The target is the TIGR03943 family putative permease subunit from Brevibacillus massiliensis, possibly a single domain of it.

Target sequence: MSPASSADRNPPVNAHSGDPDPSPQAVVSASGKPKDDAELEQKFLDAGFGDFYHKTAIAMYKQPVIDLNDKIFLDGLTILDLFYQEFNGHQLEMTGFVYRQPSLSEDEFVAARFSVSCCAADAVVSGILIQSPQAKKYPTDSWVHVKGTLRITTYEGNDLLVLQADEITPV

Starting binder: QPYFNFLFMNKFEKYPERMEELLRKTFKAMQGLPEDYPDEEVEEMIKEYMKDSKNARLLRAGLLLALQ

A model of the two together, with the target as the first chain:
Amino acid sequence: MSPASSADRNPPVNAHSGDPDPSPQAVVSASGKPKDDAELEQKFLDAGFGDFYHKTAIAMYKQPVIDLNDKIFLDGLTILDLFYQEFNGHQLEMTGFVYRQPSLSEDEFVAARFSVSCCAADAVVSGILIQSPQAKKYPTDSWVHVKGTLRITTYEGNDLLVLQADEITPV
Amino acid sequence: QPYFNFLFMNKFEKYPERMEELLRKTFKAMQGLPEDYPDEEVEEMIKEYMKDSKNARLLRAGLLLALQ
Repeated sequence: MSPASSADRNPPVNAHSGDPDPSPQAVVSASGKPKDDAELEQKFLDAGFGDFYHKTAIAMYKQPVIDLNDKIFLDGLTILDLFYQEFNGHQLEMTGFVYRQPSLSEDEFVAARFSVSCCAADAVVSGILIQSPQAKKYPTDSWVHVKGTLRITTYEGNDLLVLQADEITPV
Repeated sequence: QPYFNFLFMNKFEKYPERMEELLRKTFKAMQGLPEDYPDEEVEEMIKEYMKDSKNARLLRAGLLLALQ
């Protein structure tokens, strides 16, 4: 049945999904989510660069749907990268253009925006990886609004948050 | 290549030497190394530092702050 040499033939948790099923309630979930504002603030302050990000991270964490808008775009992406474990299972919405690379599947695209560095010739493209069975319907470079659930996914050996999109709407 | 995710897709393609310079400067500042610390040694330190995913995220955050 199993390659007996591997870890577990009766995996202790769904072998195909390491996804935690975060408790909708709470603080006692396996993730150890904080119970109140002070505990939450301390968690974000204890990470590197928390001095710069903790207020914005708290605000994002408390949103029922994280609004990743123009005002906070790069800071928001940084927060999601730094605190990816804390934002697992949170809902997010944003507007961006469809960006594709050969390494992505037909069910994937990046919802992306341009950010200008200190030199305008050095525009930076950044965004969130979108997962959807409907992803191929949206042309590259078209603008979309996306809404969904953030999930930790391993991509090329690296954990990152992916937005599993429930809604994709042309803009 | 660095452990950049989809947050930094385009800039590194066009100006890799400039980004490497900024990355070295950022790393030196984060580690408390002098600005004239030898670049070749810093590059090896960055390679080792970025093998840990938490460290890679910290360095990416530092780089983003330096870009702003």

All structures and effects described here are model predictions, with no experimental testing behind them.

R60N is predicted to impair binding severely. In the parent, the best design so far, R60 extends from the binder's third helix to form a salt bridge with target D81. Asparagine is shorter and uncharged, and the variant has no reliable docked structure, which suggests that this charge pair helps position the helix.

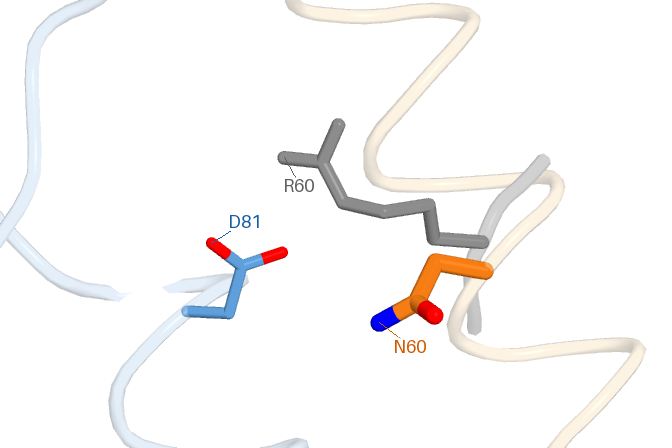
R60N near target D81, with the old side chain gray, the new one orange and target residues blue. Each close-up shows one of several predicted models, with close polar atoms joined by dashes; some don't hold up in repeat predictions, and the text doesn't count them.

With R18H+R57Y, the modelled interaction gets much weaker. R18, in the binder's first helix, pairs with target D122. R57, in the third, forms a salt bridge with target D81, lies against Y84 and hydrogen-bonds to the backbone of D81 and D159. Both arginines go at once and the placement becomes uncertain, so this variant cannot separate their contributions.

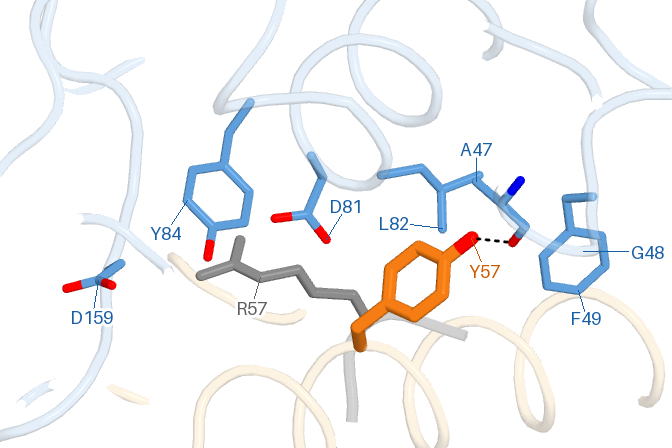
R57Y with target F49, D81, L82, Y84 and D159 among its neighbors.

R60L+A61E is predicted to bind far more weakly, with no dependable binding mode. Leucine cannot keep the salt bridge to target D81, and glutamate brings a larger, charged group to where A61 nestles against target F49 and L82. Either could be responsible.

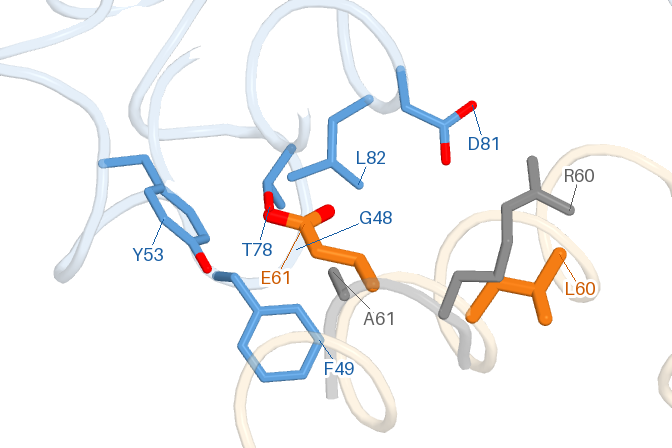
R60L+A61E overlaid on the parent complex, near target F49, D81 and L82.

M9N leaves predicted binding about the same. M9, in the binder's N-terminal loop, touches target Y99 and V110 and makes a backbone hydrogen bond with V125. N9 instead hydrogen-bonds to target Q101. As the binder moves, its N5 reaches target Y99, while its F6 leaves L104, V110 and L129. The loop appears to have comparable alternative arrangements, and the parent stays.

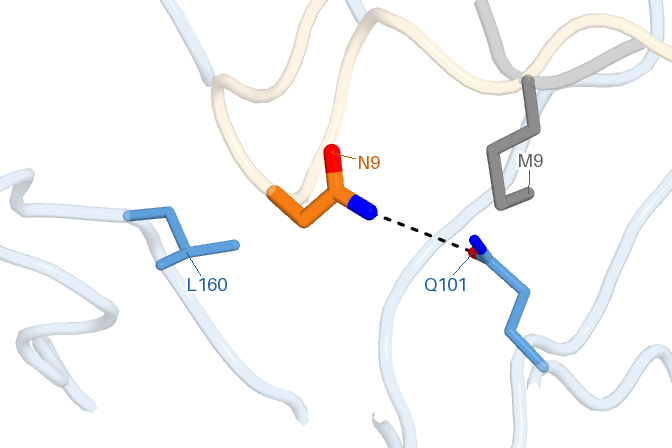
M9N beside target Q101 and L160.

L67P is predicted to impair binding. L67, at the end of the third helix, only grazes target S117 and C118, and proline still grazes C118. The larger differences are distant: the binder settles differently, losing the M9 backbone bond to target V125 and the K11 contact with target D122. Proline may distort the end of the helix.

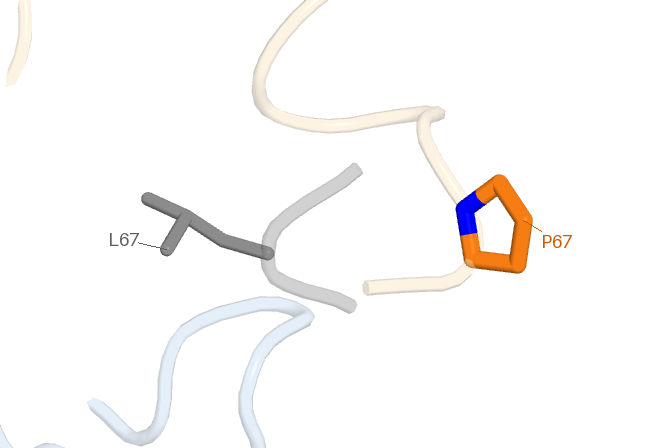
L67P, with no target residue near enough to show.

E13K makes little difference to the modelled interaction. E13, in the binder's loop, just brushes target Y99, and lysine finds no lasting partner. Binder R18 gains a contact with target A120 as K11 loses one with D122. The position seems too peripheral for a charge reversal to matter.

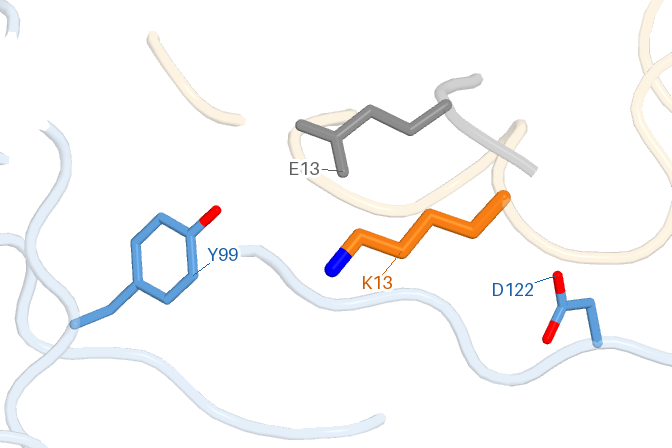
E13K near target Y99 and D122.

R57L+L58M is predicted to weaken binding sharply. Leucine offers neither the charge nor the side-chain hydrogen bonds that R57 presents to target D81 and D159. Methionine replaces L58, which rests against target G48 and F49, but without a trustworthy complex its own effect is unknown.

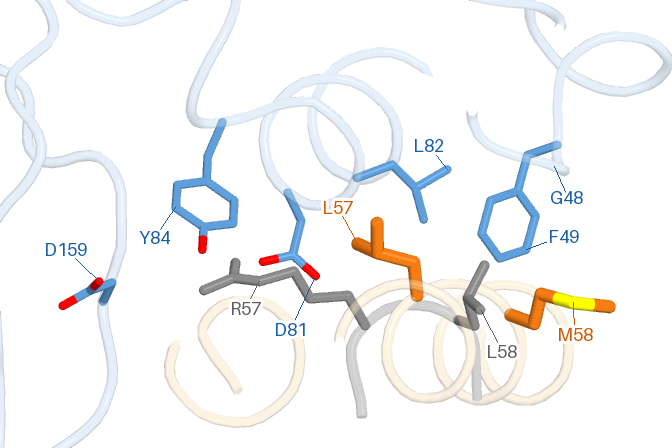
R57L+L58M among target G48, F49, D81, L82, Y84 and D159.

R57Y alone is predicted to bind much more weakly, and docking is again uncertain. This change is therefore enough for a loss like that of R18H+R57Y. Tyrosine's single hydroxyl probably cannot replace a guanidinium group that both pairs with target D81 and donates hydrogen bonds to the target backbone.

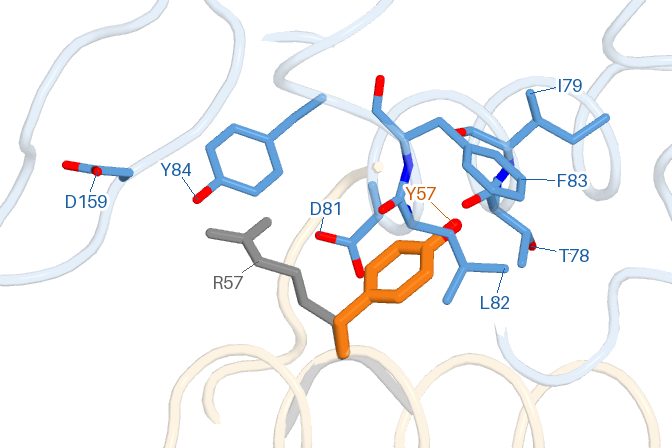
R57Y overlaid on the parent complex, with target D81, L82, Y84 and D159 nearby.

For E13R+R57L, the modelled interaction gets far weaker and no convincing complex emerges. Since the binder tolerates a positive charge in E13K, the likelier cause is the loss of R57's bonds to target D81 and D159, although the changes are not separated here.

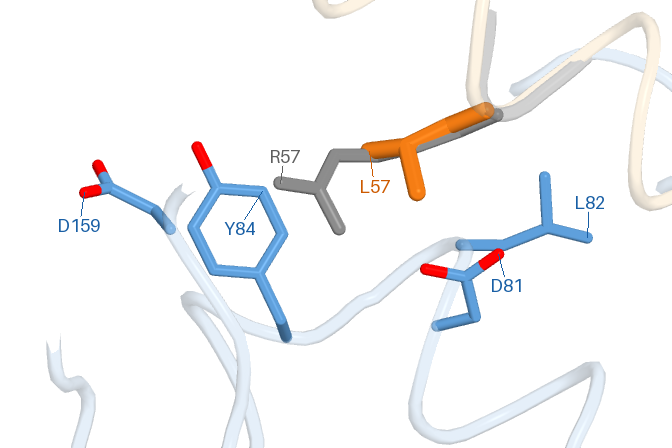
R57L overlaid on the parent complex, beside target D81, L82, Y84 and D159.

L58I+A61S is predicted to impair binding heavily, leaving the binder's position unresolved. Both original residues touch target F49. Isoleucine branches close to the backbone, serine adds a hydroxyl at a nonpolar contact, and both favor helices less than the residues they replace. This patch may need a close fit, though neither change can be singled out.

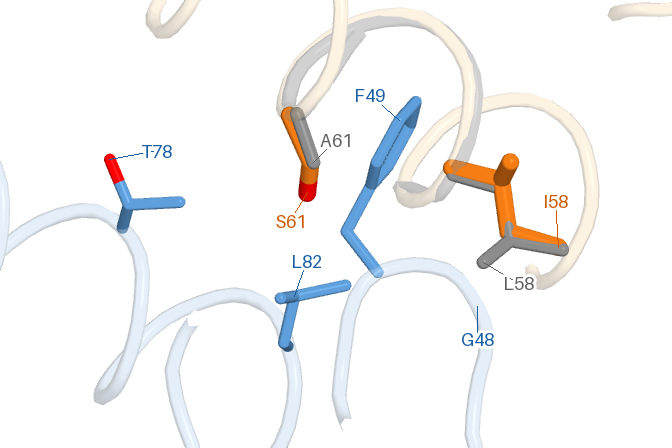
L58I+A61S facing target G48, F49, T78 and L82.

F6L+M30I is predicted to bind more weakly. The binder's F6 sits among target L104, V110, L129, Y155 and L160, with a backbone hydrogen bond to G127, whereas L6 only skims S126 and G127. I30, in the first helix, keeps the contact M30 has with target F49. The binder also shifts, and its L7 and M9 lose contacts, so the cost may lie in the loop.

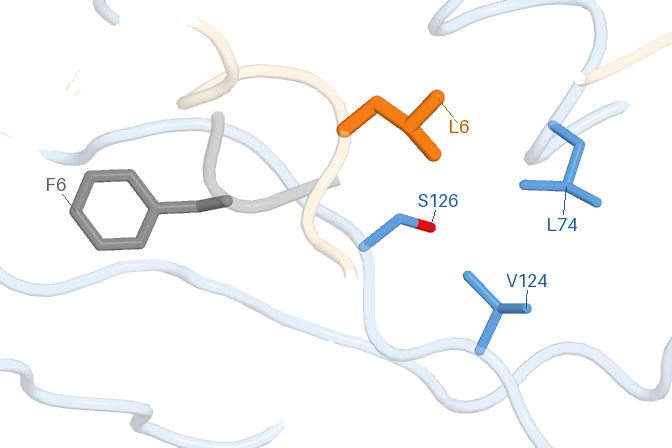
F6L with target L74, V124 and S126.

With L7Y, the modelled interaction gets weaker. L7 lies against target L77 and D81, while the bulkier tyrosine ends up at S115 and V124. The loop rearranges, with binder Y3 taking over target L104 and L129 from F6, and binder F4 reaching L77. These substitutes apparently do not make up for what is lost.

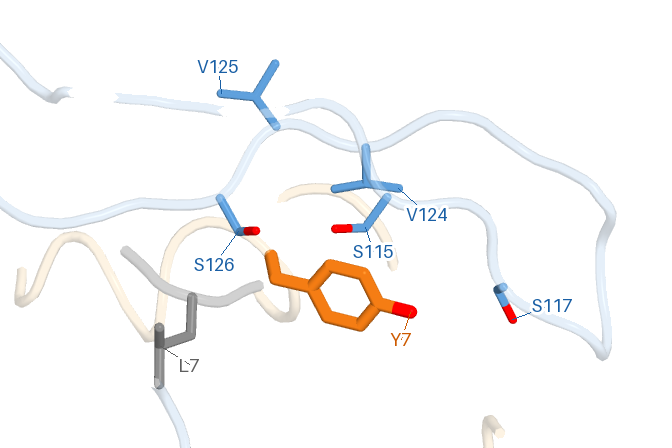
L7Y near target S115, S117, V124, V125 and S126.

N5L+E20Q is predicted to improve binding and becomes the parent. Loop residue 5 moves from a glancing contact with target D81 to light contact with V125 and S126, while position 20, in the first helix, stays clear of the target. The binder repositions: its N10 gains a hydrogen bond to target N158, and its F6 leaves L104, V110 and L129. Leucine may suit the nonpolar surface around target V125, but the contacts do not clearly explain the gain or assign it to either change.

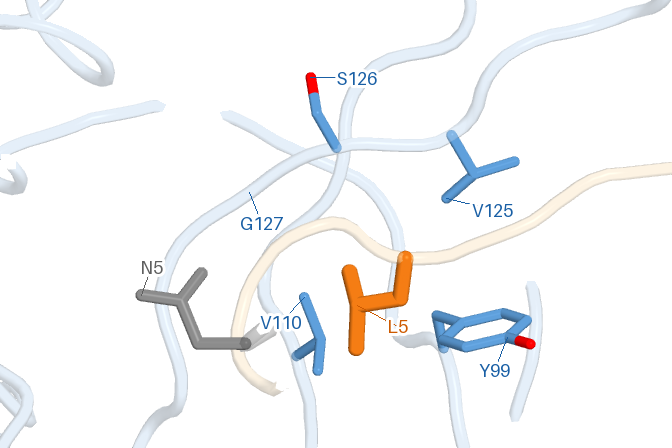
N5L beside target Y99, V110, V125, S126 and G127.

L64N is predicted to bind more tightly and is carried forward. L64, on the third helix, makes a nonpolar contact with target T78. Asparagine hydrogen-bonds to that threonine and also touches L74. Matching a polar partner plausibly outweighs the contacts lost elsewhere, including that of binder L58 with target F49.

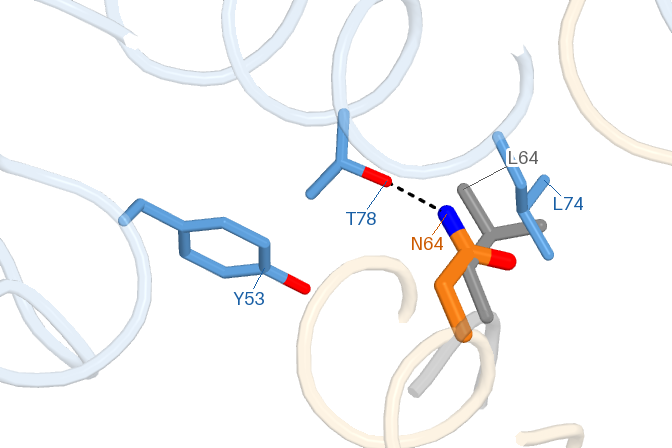
L64N with target Y53, L74 and T78.

R57P is predicted to impair binding greatly. Proline touches target D81 and L82, but the salt bridge, the hydrogen bonds to the D81 and D159 backbone and the Y84 contact all disappear. As with tyrosine and leucine, filling the site does not seem to replace arginine's polar bonds.

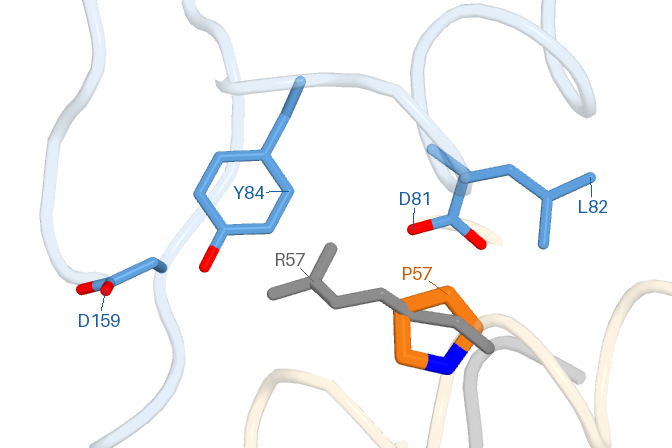
R57P among target D81, L82, Y84 and D159.

Y3V+R18K leaves the modelled interaction essentially unchanged and is not kept. In the current parent, Y3 touches target D122 and makes backbone hydrogen bonds with A123 and V125; valine only brushes V124 and V125. K18 trades the salt bridge with target D122 for contact with A120. The contacts do not explain why these losses cost so little.

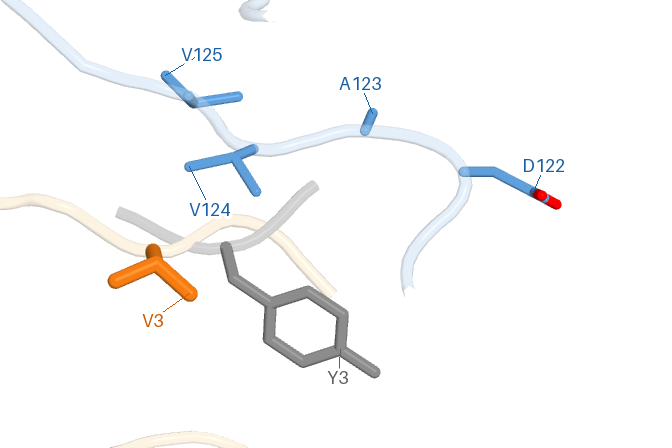
Y3V alongside target D122, A123, V124 and V125.

With F6Q, the modelled interaction gets stronger, giving a new parent. In the rearranged loop, F6 has no persistent target contact. Glutamine hydrogen-bonds to target S115, lies against V124 and makes a backbone hydrogen bond with V125, while binder L67 gains contact with target V116. A polar side chain probably helps fix the loop along this target strand.

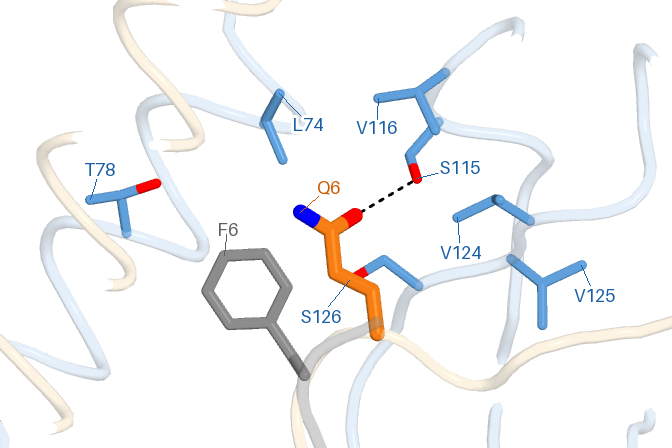
F6Q with target S115, V116, V124, V125 and S126 among its neighbors.

Q6F+N64R is predicted to bind far more weakly. Phenylalanine gives up the bonds to target S115 and V125 and merely grazes G127. R64 forms a salt bridge with target D81 but loses the hydrogen bond to T78, and binder M30 and L67 lose their target contacts. The reversal undoes a known predicted gain, and R64 may add to the cost by crowding an aspartate already paired with binder R57 and R60.

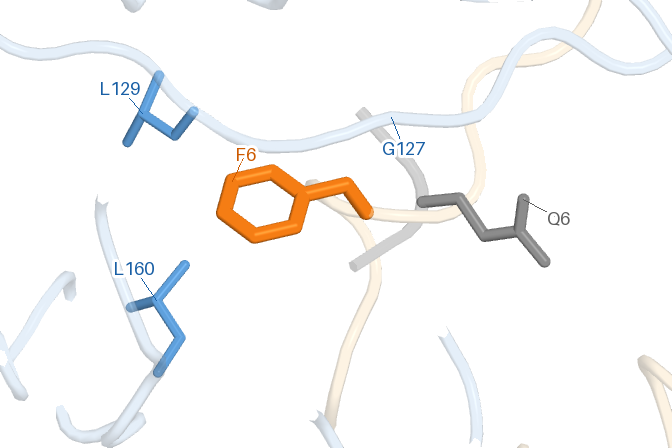
Q6F near target G127, L129 and L160.

The best design overall is N5L+F6Q+E20Q+L64N. It has a confidently modelled interface and is predicted to bind much more tightly than the starting binder.

Final binder: QPYFLQLFMNKFEKYPERMQELLRKTFKAMQGLPEDYPDEEVEEMIKEYMKDSKNARLLRAGLNLALQ

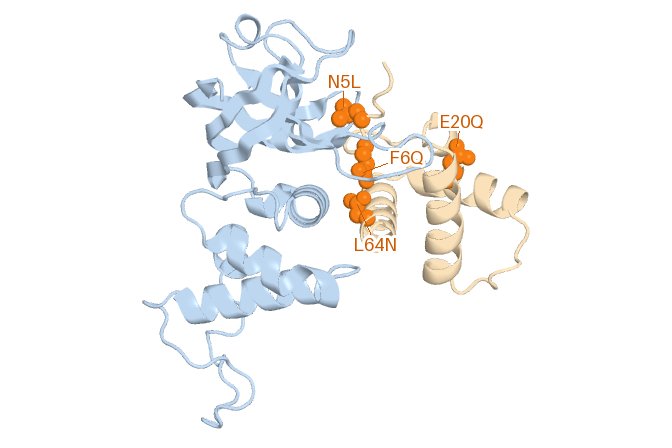
The final complex, with the target pale blue, the binder pale orange and the changed side chains as orange spheres.

The predictions favor a binder whose third helix presents arginines at 57 and 60 to target D81, with R57 also bonding to the target backbone at D81 and D159. Beside them, binder M30, L58, A61 and L65 cover the largely nonpolar patch of target G48, F49, F52, Y53 and L82, where the original side chains are the safest choice. Farther along, the models favor a compact polar residue at 64 for target T78, with binder Q68 bonding to target D75.

In the binder's loop, the favored arrangement has F4 and Q6 making backbone hydrogen bonds with target V125, Y3 and L5 against target Y99 and V125, and the Q6 side chain reaching target S115. Binder positions 9, 13 and 18 appear more forgiving. The predictions argue against removing either arginine at 57 or 60, against proline at 67 and, in the starting loop, against tyrosine at 7. They also disfavor the pairs L58I+A61S, F6L+M30I and Q6F+N64R, the last despite its added salt bridge.